Designing a nanobody against archaeal SepF

The surface covered by this nanobody ran along a helix of the archaeal cell division protein SepF, across the neighbouring strands and out to the C-terminal tail. It mixed oily side chains with charged ones. Everything said here about structures and binding came from computer predictions, and none of it was measured.

The target sequence, possibly a single domain, was: MQKESEKTIYLKAYPIKSYEEVKKVKDDVQAGNIVIIRFTPLVKKSLDELSKSVEELYKFVMSTGGDIARLGEDRIVITPPGIRIYREGGLKY

The starting nanobody was: EVQLVESGGGLVKPGGSLRLSCAASGFTFSSYNMAWFRQAPGKEREFVSAIWRSGSTLYARSVKGRFTISRDNAKNSLYLQMNSLRAEDTAVYYCAAIRNVLVGFQEDDIDYWGQGTLVTVSS

This is the structural model for those sequences.
Amino acid sequence: MQKESEKTIYLKAYPIKSYEEVKKVKDDVQAGNIVIIRFTPLVKKSLDELSKSVEELYKFVMSTGGDIARLGEDRIVITPPGIRIYREGGLKY
Amino acid sequence: EVQLVESGGGLVKPGGSLRLSCAASGFTFSSYNMAWFRQAPGKEREFVSAIWRSGSTLYARSVKGRFTISRDNAKNSLYLQMNSLRAEDTAVYYCAAIRNVLVGFQEDDIDYWGQGTLVTVSS
């Protein structure tokens, strides 16, 4: 890495409306950002697509070393490596 | 009443194979994600493998390529085929069920646990 300057880490929040949008989520997280997705539109469209999307995001996080957790009733937060989601009682994989 | 009953554990030599089963009752099996965890003596319980209700699977790095998780919704059963067993696989293996599709396979998110079945890998 040539530059040592600060890199802006964004917290990006947006809905996902289809399984195909999982690629954008993964790209945003791979760029080093924290992503919060609202899955309500996808629930209304297809529970199977929702399940597939969540499954893929978990596999992505496991492969990259990031973290993933439900945030409230209708959101999921996904983080890049080095940013852990704090949970009371601890979490082990 | 929900029950998860594991079976198929036993003593096996290194390099051997075992197939674990988990019989489920008291809930709509096909609506749940399922997982296997294990606990070695003196260690914390750890994730082994999971299978979503869709059939998609996930494996811990230590078992990937050696273990195969599967489910049979018609028989309300979860399976773990364990090949190329090693001494480090010695543990009590637990069946786990998770209803919420939005949570992963974190121990705190497990809705139901089985009683466990002992697998011993030894010469």

Residues were numbered sequentially along each chain, without an antibody scheme. At the start, the binder's CDR2 loop lay against target helix residues E55, Y58, K59 and M62. Its CDR3 loop reached target F39, L50, Y58, R70 and L91, and its framework residue F47 rested on target Y93. Each round mutated the reference, meaning the best design so far.

Round 1 changed W to F at position 52 in CDR2 and Q to D at position 106 in CDR3. Computed binding held about level, and neither mutation was kept. The smaller ring still touched target E55 but left Y58, while binder position 106 exchanged packing against target L91 for a salt bridge with R87.

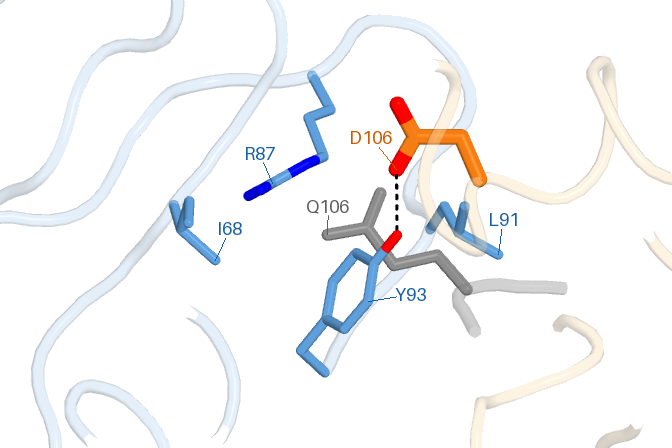
Q to D at position 106 near target R87, L91 and Y93, with the old side chain gray, the new one orange and target residues blue. These views use one predicted model apiece and draw its polar contacts as dashes; some don't hold up in repeat predictions, and the text doesn't count them.

Round 2 tried Q to D at position 106 alone, which was predicted to be tolerated, with no real gain. The aspartate paired with target R87 and hydrogen-bonded to Y93. Those bonds may only have repaid the lost contact with target L91 and the cost of stripping water from charges. The reference stayed.

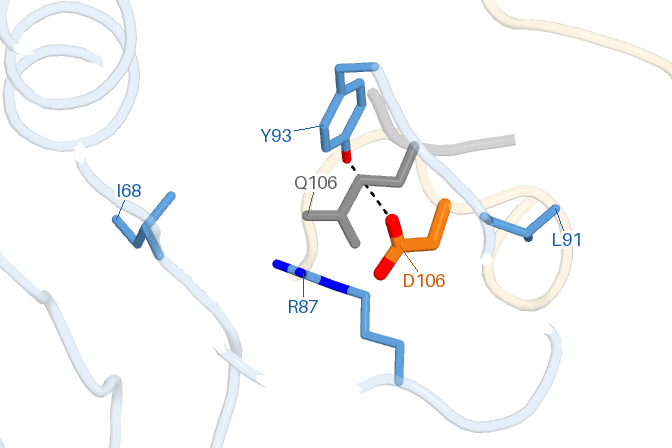
Q to D at position 106, with target I68, R87, L91 and Y93.

Round 3 changed D to N at position 108 in CDR3, leaving the design about equal by the score. Neither residue made lasting contact with the target, which probably explains why the charge mattered little. The mutation was dropped.

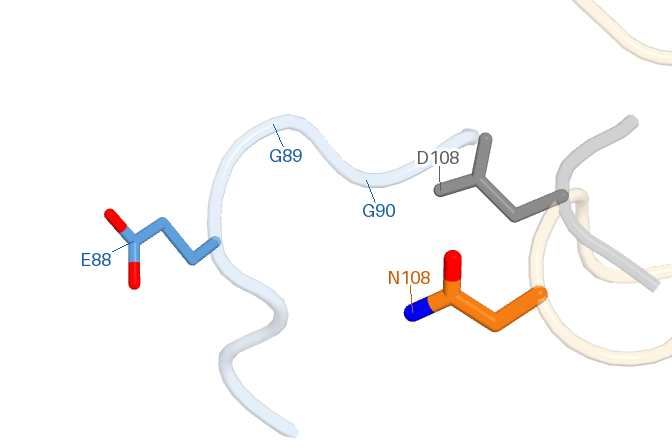
D to N at position 108, with target E88, G89 and G90.

Round 4 changed L to I at position 102 and V to P at position 103, both in CDR3. Computed binding went up sharply. Binder L102 had touched target F39 and L50, and isoleucine kept both while reaching R70, D74 and I76. At position 103, packing against target R70 gave way to a backbone hydrogen bond with Y58, and binder N100 now leaned on target R70. Proline restricts the backbone and isoleucine branches close to it, so together they may have shaped the loop to fit this largely oily patch. Neither could be credited separately, and both entered the new reference.

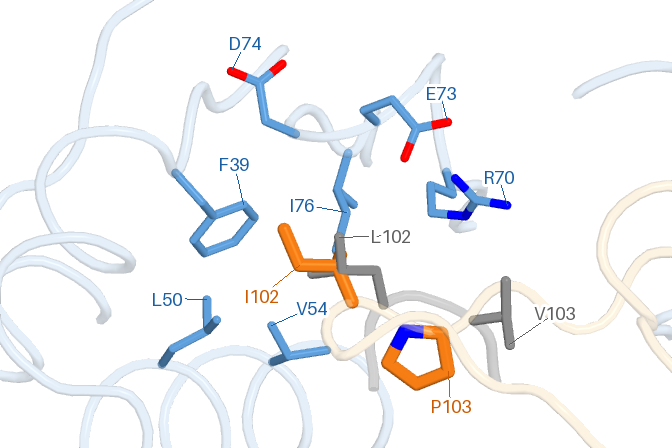
L to I at position 102 and V to P at position 103, among target F39, L50, R70, D74 and I76.

Round 5 combined W to L at position 52 and L to P at position 58 in CDR2 with I to F at position 102 and D to S at position 109 in CDR3. The set was predicted to be severely damaging, and the binder could not be placed reliably. In the reference, binder W52 and L58 covered the target helix, I102 occupied the oily patch, and D109 formed a salt bridge with target R70. Disturbing any of these could have been responsible.

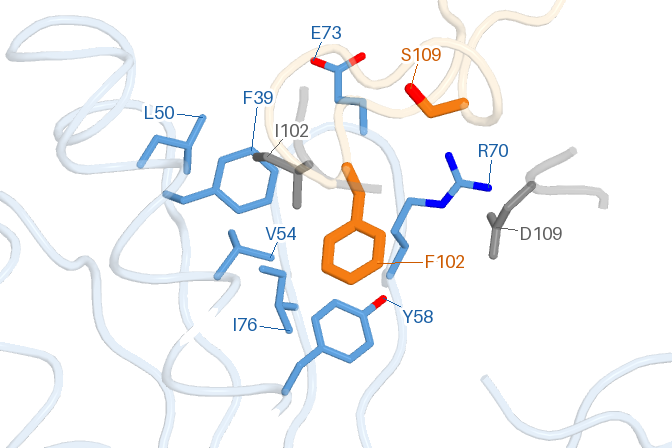
I to F at position 102 and D to S at position 109, with target F39, L50, R70 and I76.

Round 6 changed T to Q at position 57 in CDR2 and P to I at position 103. By the model, this design was less likely to bind. Position 57 only grazed target K59 either way. Binder I103 packed against target F39, R70 and I76 in place of the bond to Y58, while binder I102 lost target F39 and L50. The new isoleucine seemed to displace its neighbour.

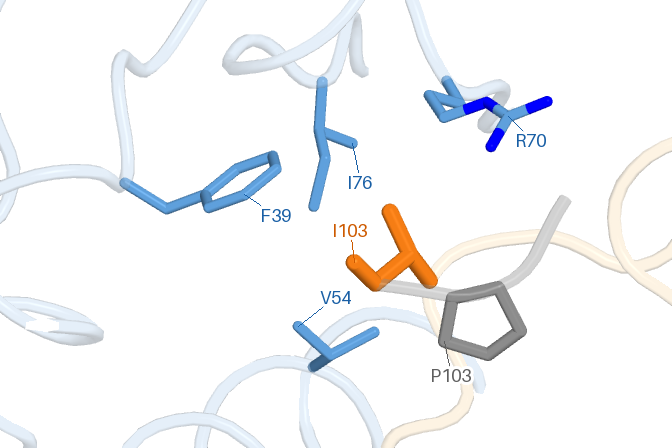
P to I at position 103, with target F39, V54, R70 and I76.

Round 7 changed S to K at position 54 and S to T at position 56 in CDR2, plus N to D at position 100 and D to L at position 109 in CDR3. Computed binding fell steeply, with no trustworthy pose to inspect. The serines had hydrogen-bonded to target E55 and K59, and the other two residues had met target R70. Leucine could not replace a salt bridge, though its share of the loss was unknown.

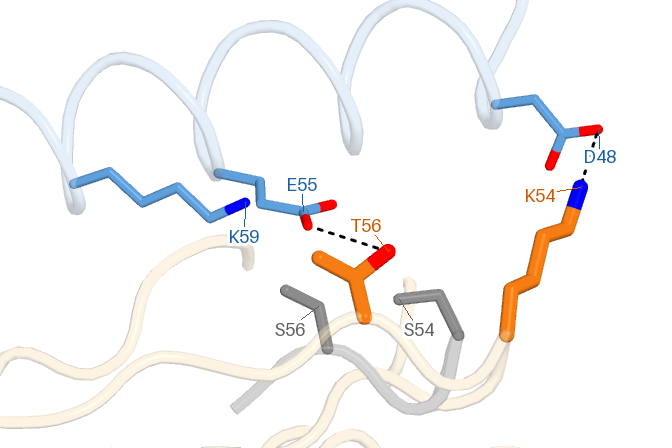
S to T at position 56 and S to K at position 54, with target D48, E55 and K59.

Round 8 brought S to G at position 56 and L to D at position 58, with F to L at position 105 and D to S at position 109 in CDR3. The design was far inferior by the score, and its placement was uncertain. Binder L58 and F105 had both rested against target Y58, so a charge and a smaller side chain may have spoiled that packing. The side chains bonding to target K59 and R70 were also gone.

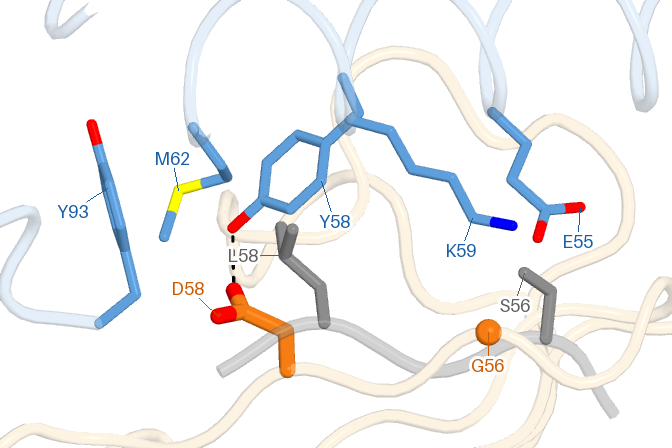
L to D at position 58 and S to G at position 56, with target E55, Y58, K59 and M62.

Round 9 stayed within CDR3: N to D at position 100, V to F at position 101, I to L at position 102 and Q to F at position 106. The model made binding much less likely and settled on no dependable pose. The old residues had touched target R70, R87 and the oily patch around L50. Two added rings may have crowded the loop.

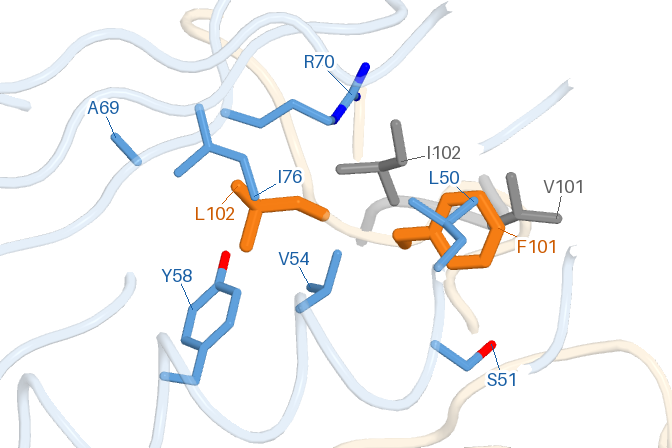
I to L at position 102 and V to F at position 101, with the variant laid onto the earlier pose near target L50, V54, R70 and I76.

Round 10 changed S to R at position 54 and Y to N at position 59 in CDR2, plus Q to Y at position 106 and D to Q at position 109. Computed binding went down. Binder R54 turned a hydrogen bond with target E55 into a salt bridge, binder Y106 added target D67, I68 and A69, and position 59 remained marginal. However, binder Q109 replaced the salt bridge to target R70 with packing and a bond to its backbone. That lost charge pair may have outweighed the additions.

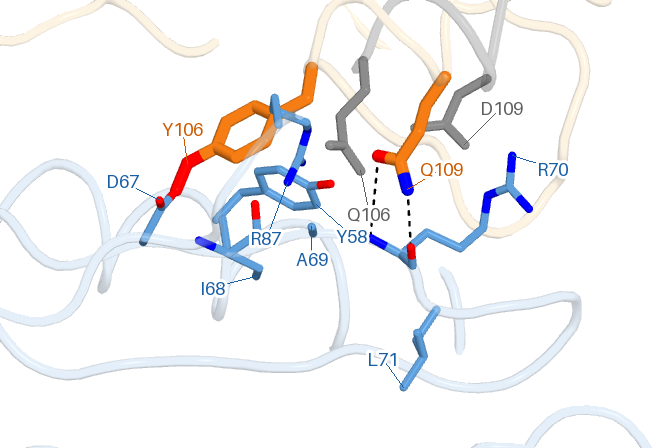
Q to Y at position 106 and D to Q at position 109, with target D67, I68, A69, R70 and R87.

Round 11 paired Y to W at position 59 with F to A at position 105, and was predicted to be very damaging. No reliable complex emerged. Binder Y59 had scarcely reached target M62, whereas F105 lay against target Y58. Losing that ring was a plausible cause, although the bulkier tryptophan could also have contributed.

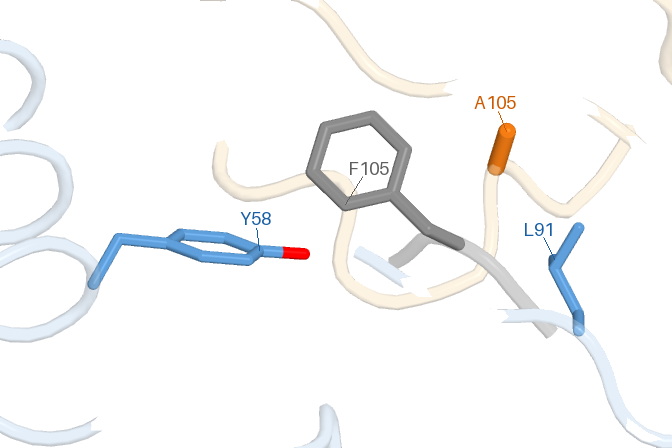
F to A at position 105, with target Y58 and L91.

Round 12 changed only N to S at position 100, and was inferior by the score. The shorter side chain left target R70 and merely brushed S51. Binder I102 lost target F39, L50 and D74, while binder P103 moved against target F39 and I76. In this setting, the asparagine apparently helped seat the loop.

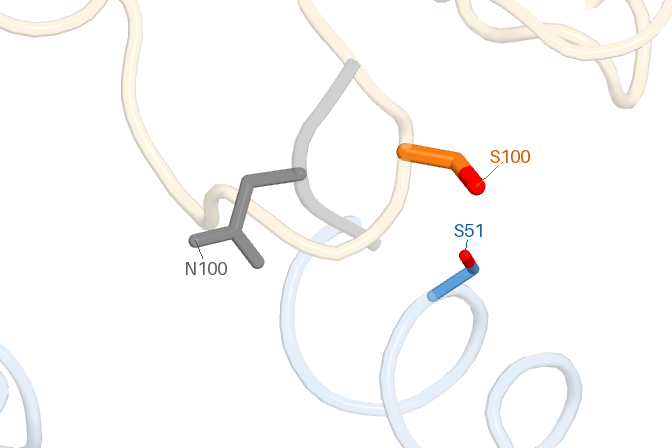
N to S at position 100 near target S51, with the old binder laid onto the new pose.

Round 13 tried Q to V at position 106, and the model rated binding less likely. The glutamine had been lying against target R87, whereas valine touched L91. Binder N100 also lost target R70, and binder I102 lost target D74, suggesting that the short nonpolar side chain shifted the loop.

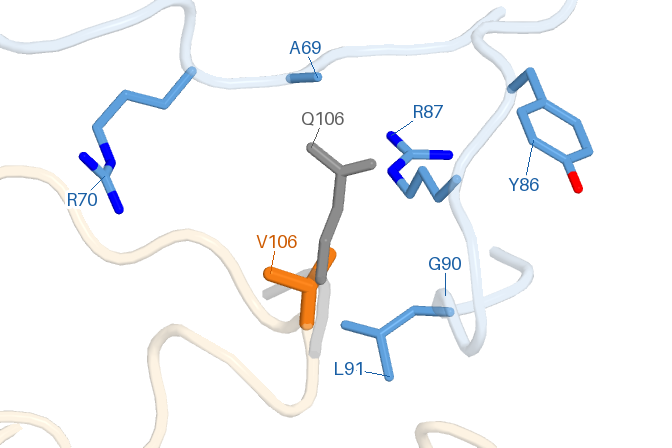
Q to V at position 106, with target R70, R87 and L91.

Round 14 applied Q to D at position 106 to the reference from round 4. It was predicted to be advantageous and was carried forward. Aspartate preserved the packing against target R87 and added a salt bridge to it. Binder N100 gained a hydrogen bond to the backbone of target E73, and binder I102 reached target V43. The same mutation had made little difference in round 2, so its value seemed to depend on the remodelled CDR3.

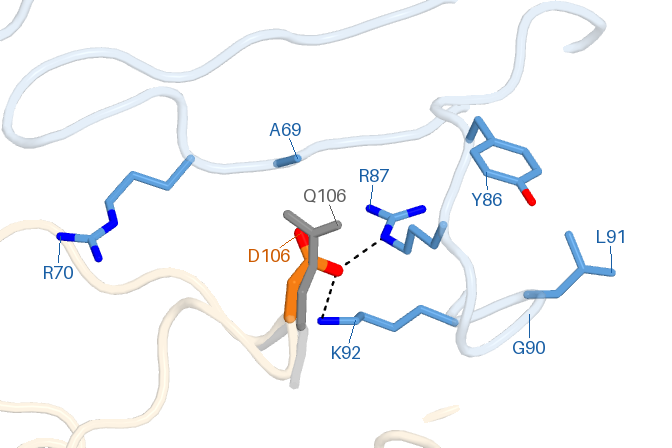
Q to D at position 106, with target R70, R87, L91 and K92.

Round 15 changed I to E at position 98 in CDR3. Computed binding dropped a long way. The isoleucine had made no steady contact, and the glutamate only just reached target R70. Binder N100 lost its bond to target E73, and binder I102 left target V43 while gaining V54 and R70. A charge without a firm partner may have been costly here.

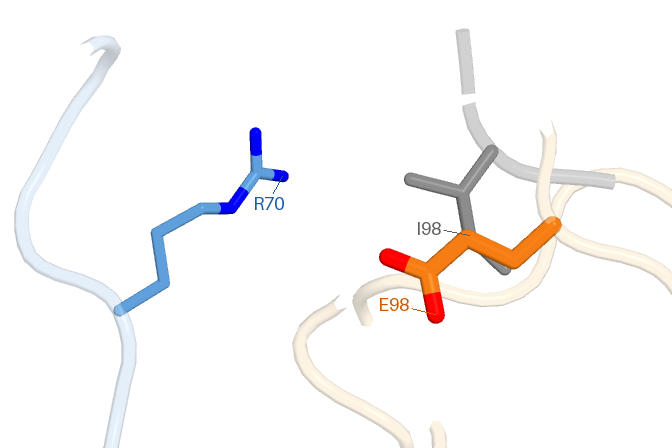
I to E at position 98, with target R70.

Round 16 changed F to I at position 29 in CDR1, giving a design far inferior by the score. Neither residue held on to the target, so direct contacts did not explain it. Binder S56 lost its packing against target E55, and binder N100 lost target R70 and E73. Perhaps the phenylalanine supported the loops from within.

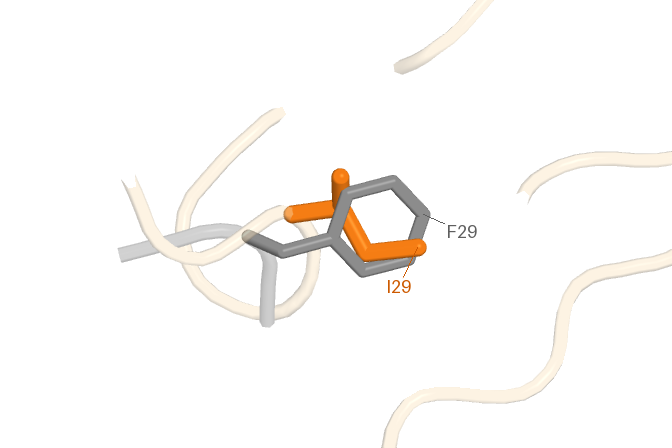
F to I at position 29, with the old binder laid onto the new pose and no target residue near enough to draw.

Round 17 changed F to Y at position 105 and D to Y at position 109. Binding became far less likely, by the model, and the pose was unresolved. One mutation added a hydroxyl to the ring that had met target Y58, and the other removed the charge paired with target R70. Their effects could not be separated.

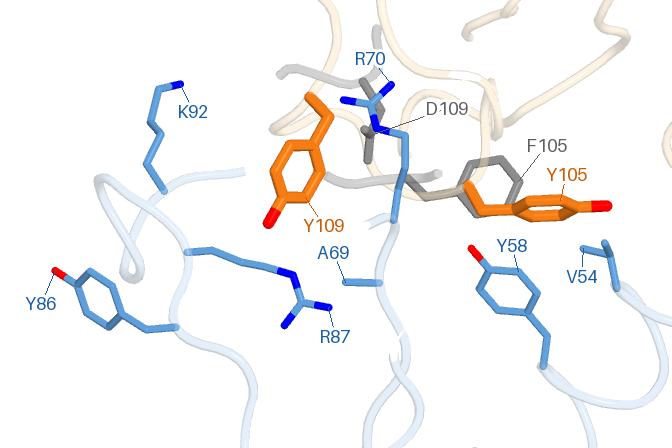
F to Y at position 105 and D to Y at position 109, with target Y58, R70, R87 and K92.

Round 18 combined W to F at position 52 with three CDR3 mutations: I to E at position 98, N to S at position 100 and I to M at position 110. Computed binding went up, and all four were kept. Binder F52 retained target E55 and Y58, while binder M110, like the isoleucine, made no stable contact. Binder E98 now formed a salt bridge with target R70, and S100 hydrogen-bonded to that arginine, replacing the asparagine's contacts with target R70 and E73. Binder E44, T57 and R61 gained contacts with target E88, K59 and Y93, respectively. The mutations at positions 98 and 100 had each hurt alone. Serine may have made room for glutamate to pair, although the other two mutations could also have mattered.

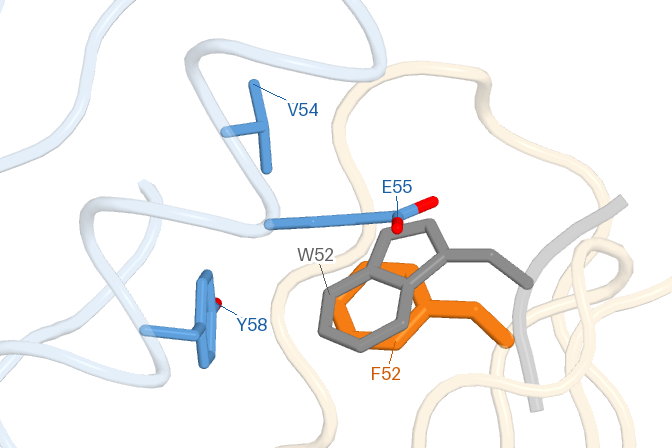
W to F at position 52, with target V54, E55 and Y58.

That design was the best overall, far superior to the start by the score and with a confidently predicted interface. It carried F52, E98, S100, I102, P103, D106 and M110.

Its sequence was: EVQLVESGGGLVKPGGSLRLSCAASGFTFSSYNMAWFRQAPGKEREFVSAIFRSGSTLYARSVKGRFTISRDNAKNSLYLQMNSLRAEDTAVYYCAAERSVIPGFDEDDMDYWGQGTLVTVSS

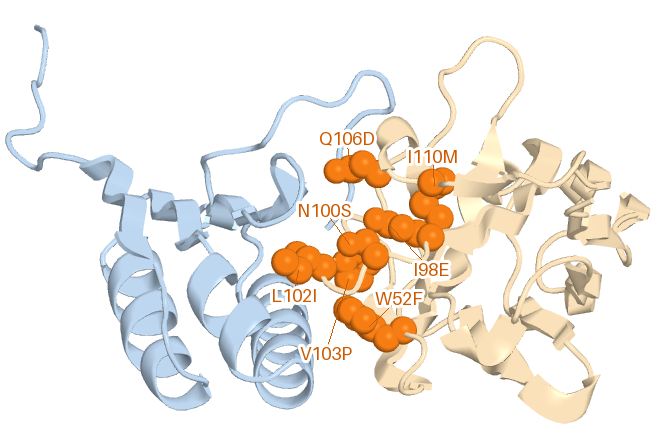
The whole final complex, with the target pale blue, the binder pale orange and side chains that differ from the start as orange spheres.

So what did this target want? The predictions favored a branched hydrophobic residue followed by proline, binder I102 and P103, with the isoleucine against target F39, L50, V54 and I76. Around target Y58 they favored aromatic rings at binder positions 52 and 105, leucine at 58, and backbone hydrogen bonds from 103 and 104. Small hydroxyl side chains at binder positions 54 and 56 suited target E55. The target's positive charges were best met by acids: binder D106 for target R87 and K92, and binder E98, accompanied by S100, for target R70.

The predictions disfavored valine at binder position 106, isoleucine in place of F29, and either E98 or S100 introduced alone. Every design that replaced binder F105 or D109 also fared worse, though always alongside other mutations. Above all, they favored combinations that kept CDR3 seated on the oily patch with its acids paired to the target, and extra contacts alone did not ensure better computed binding.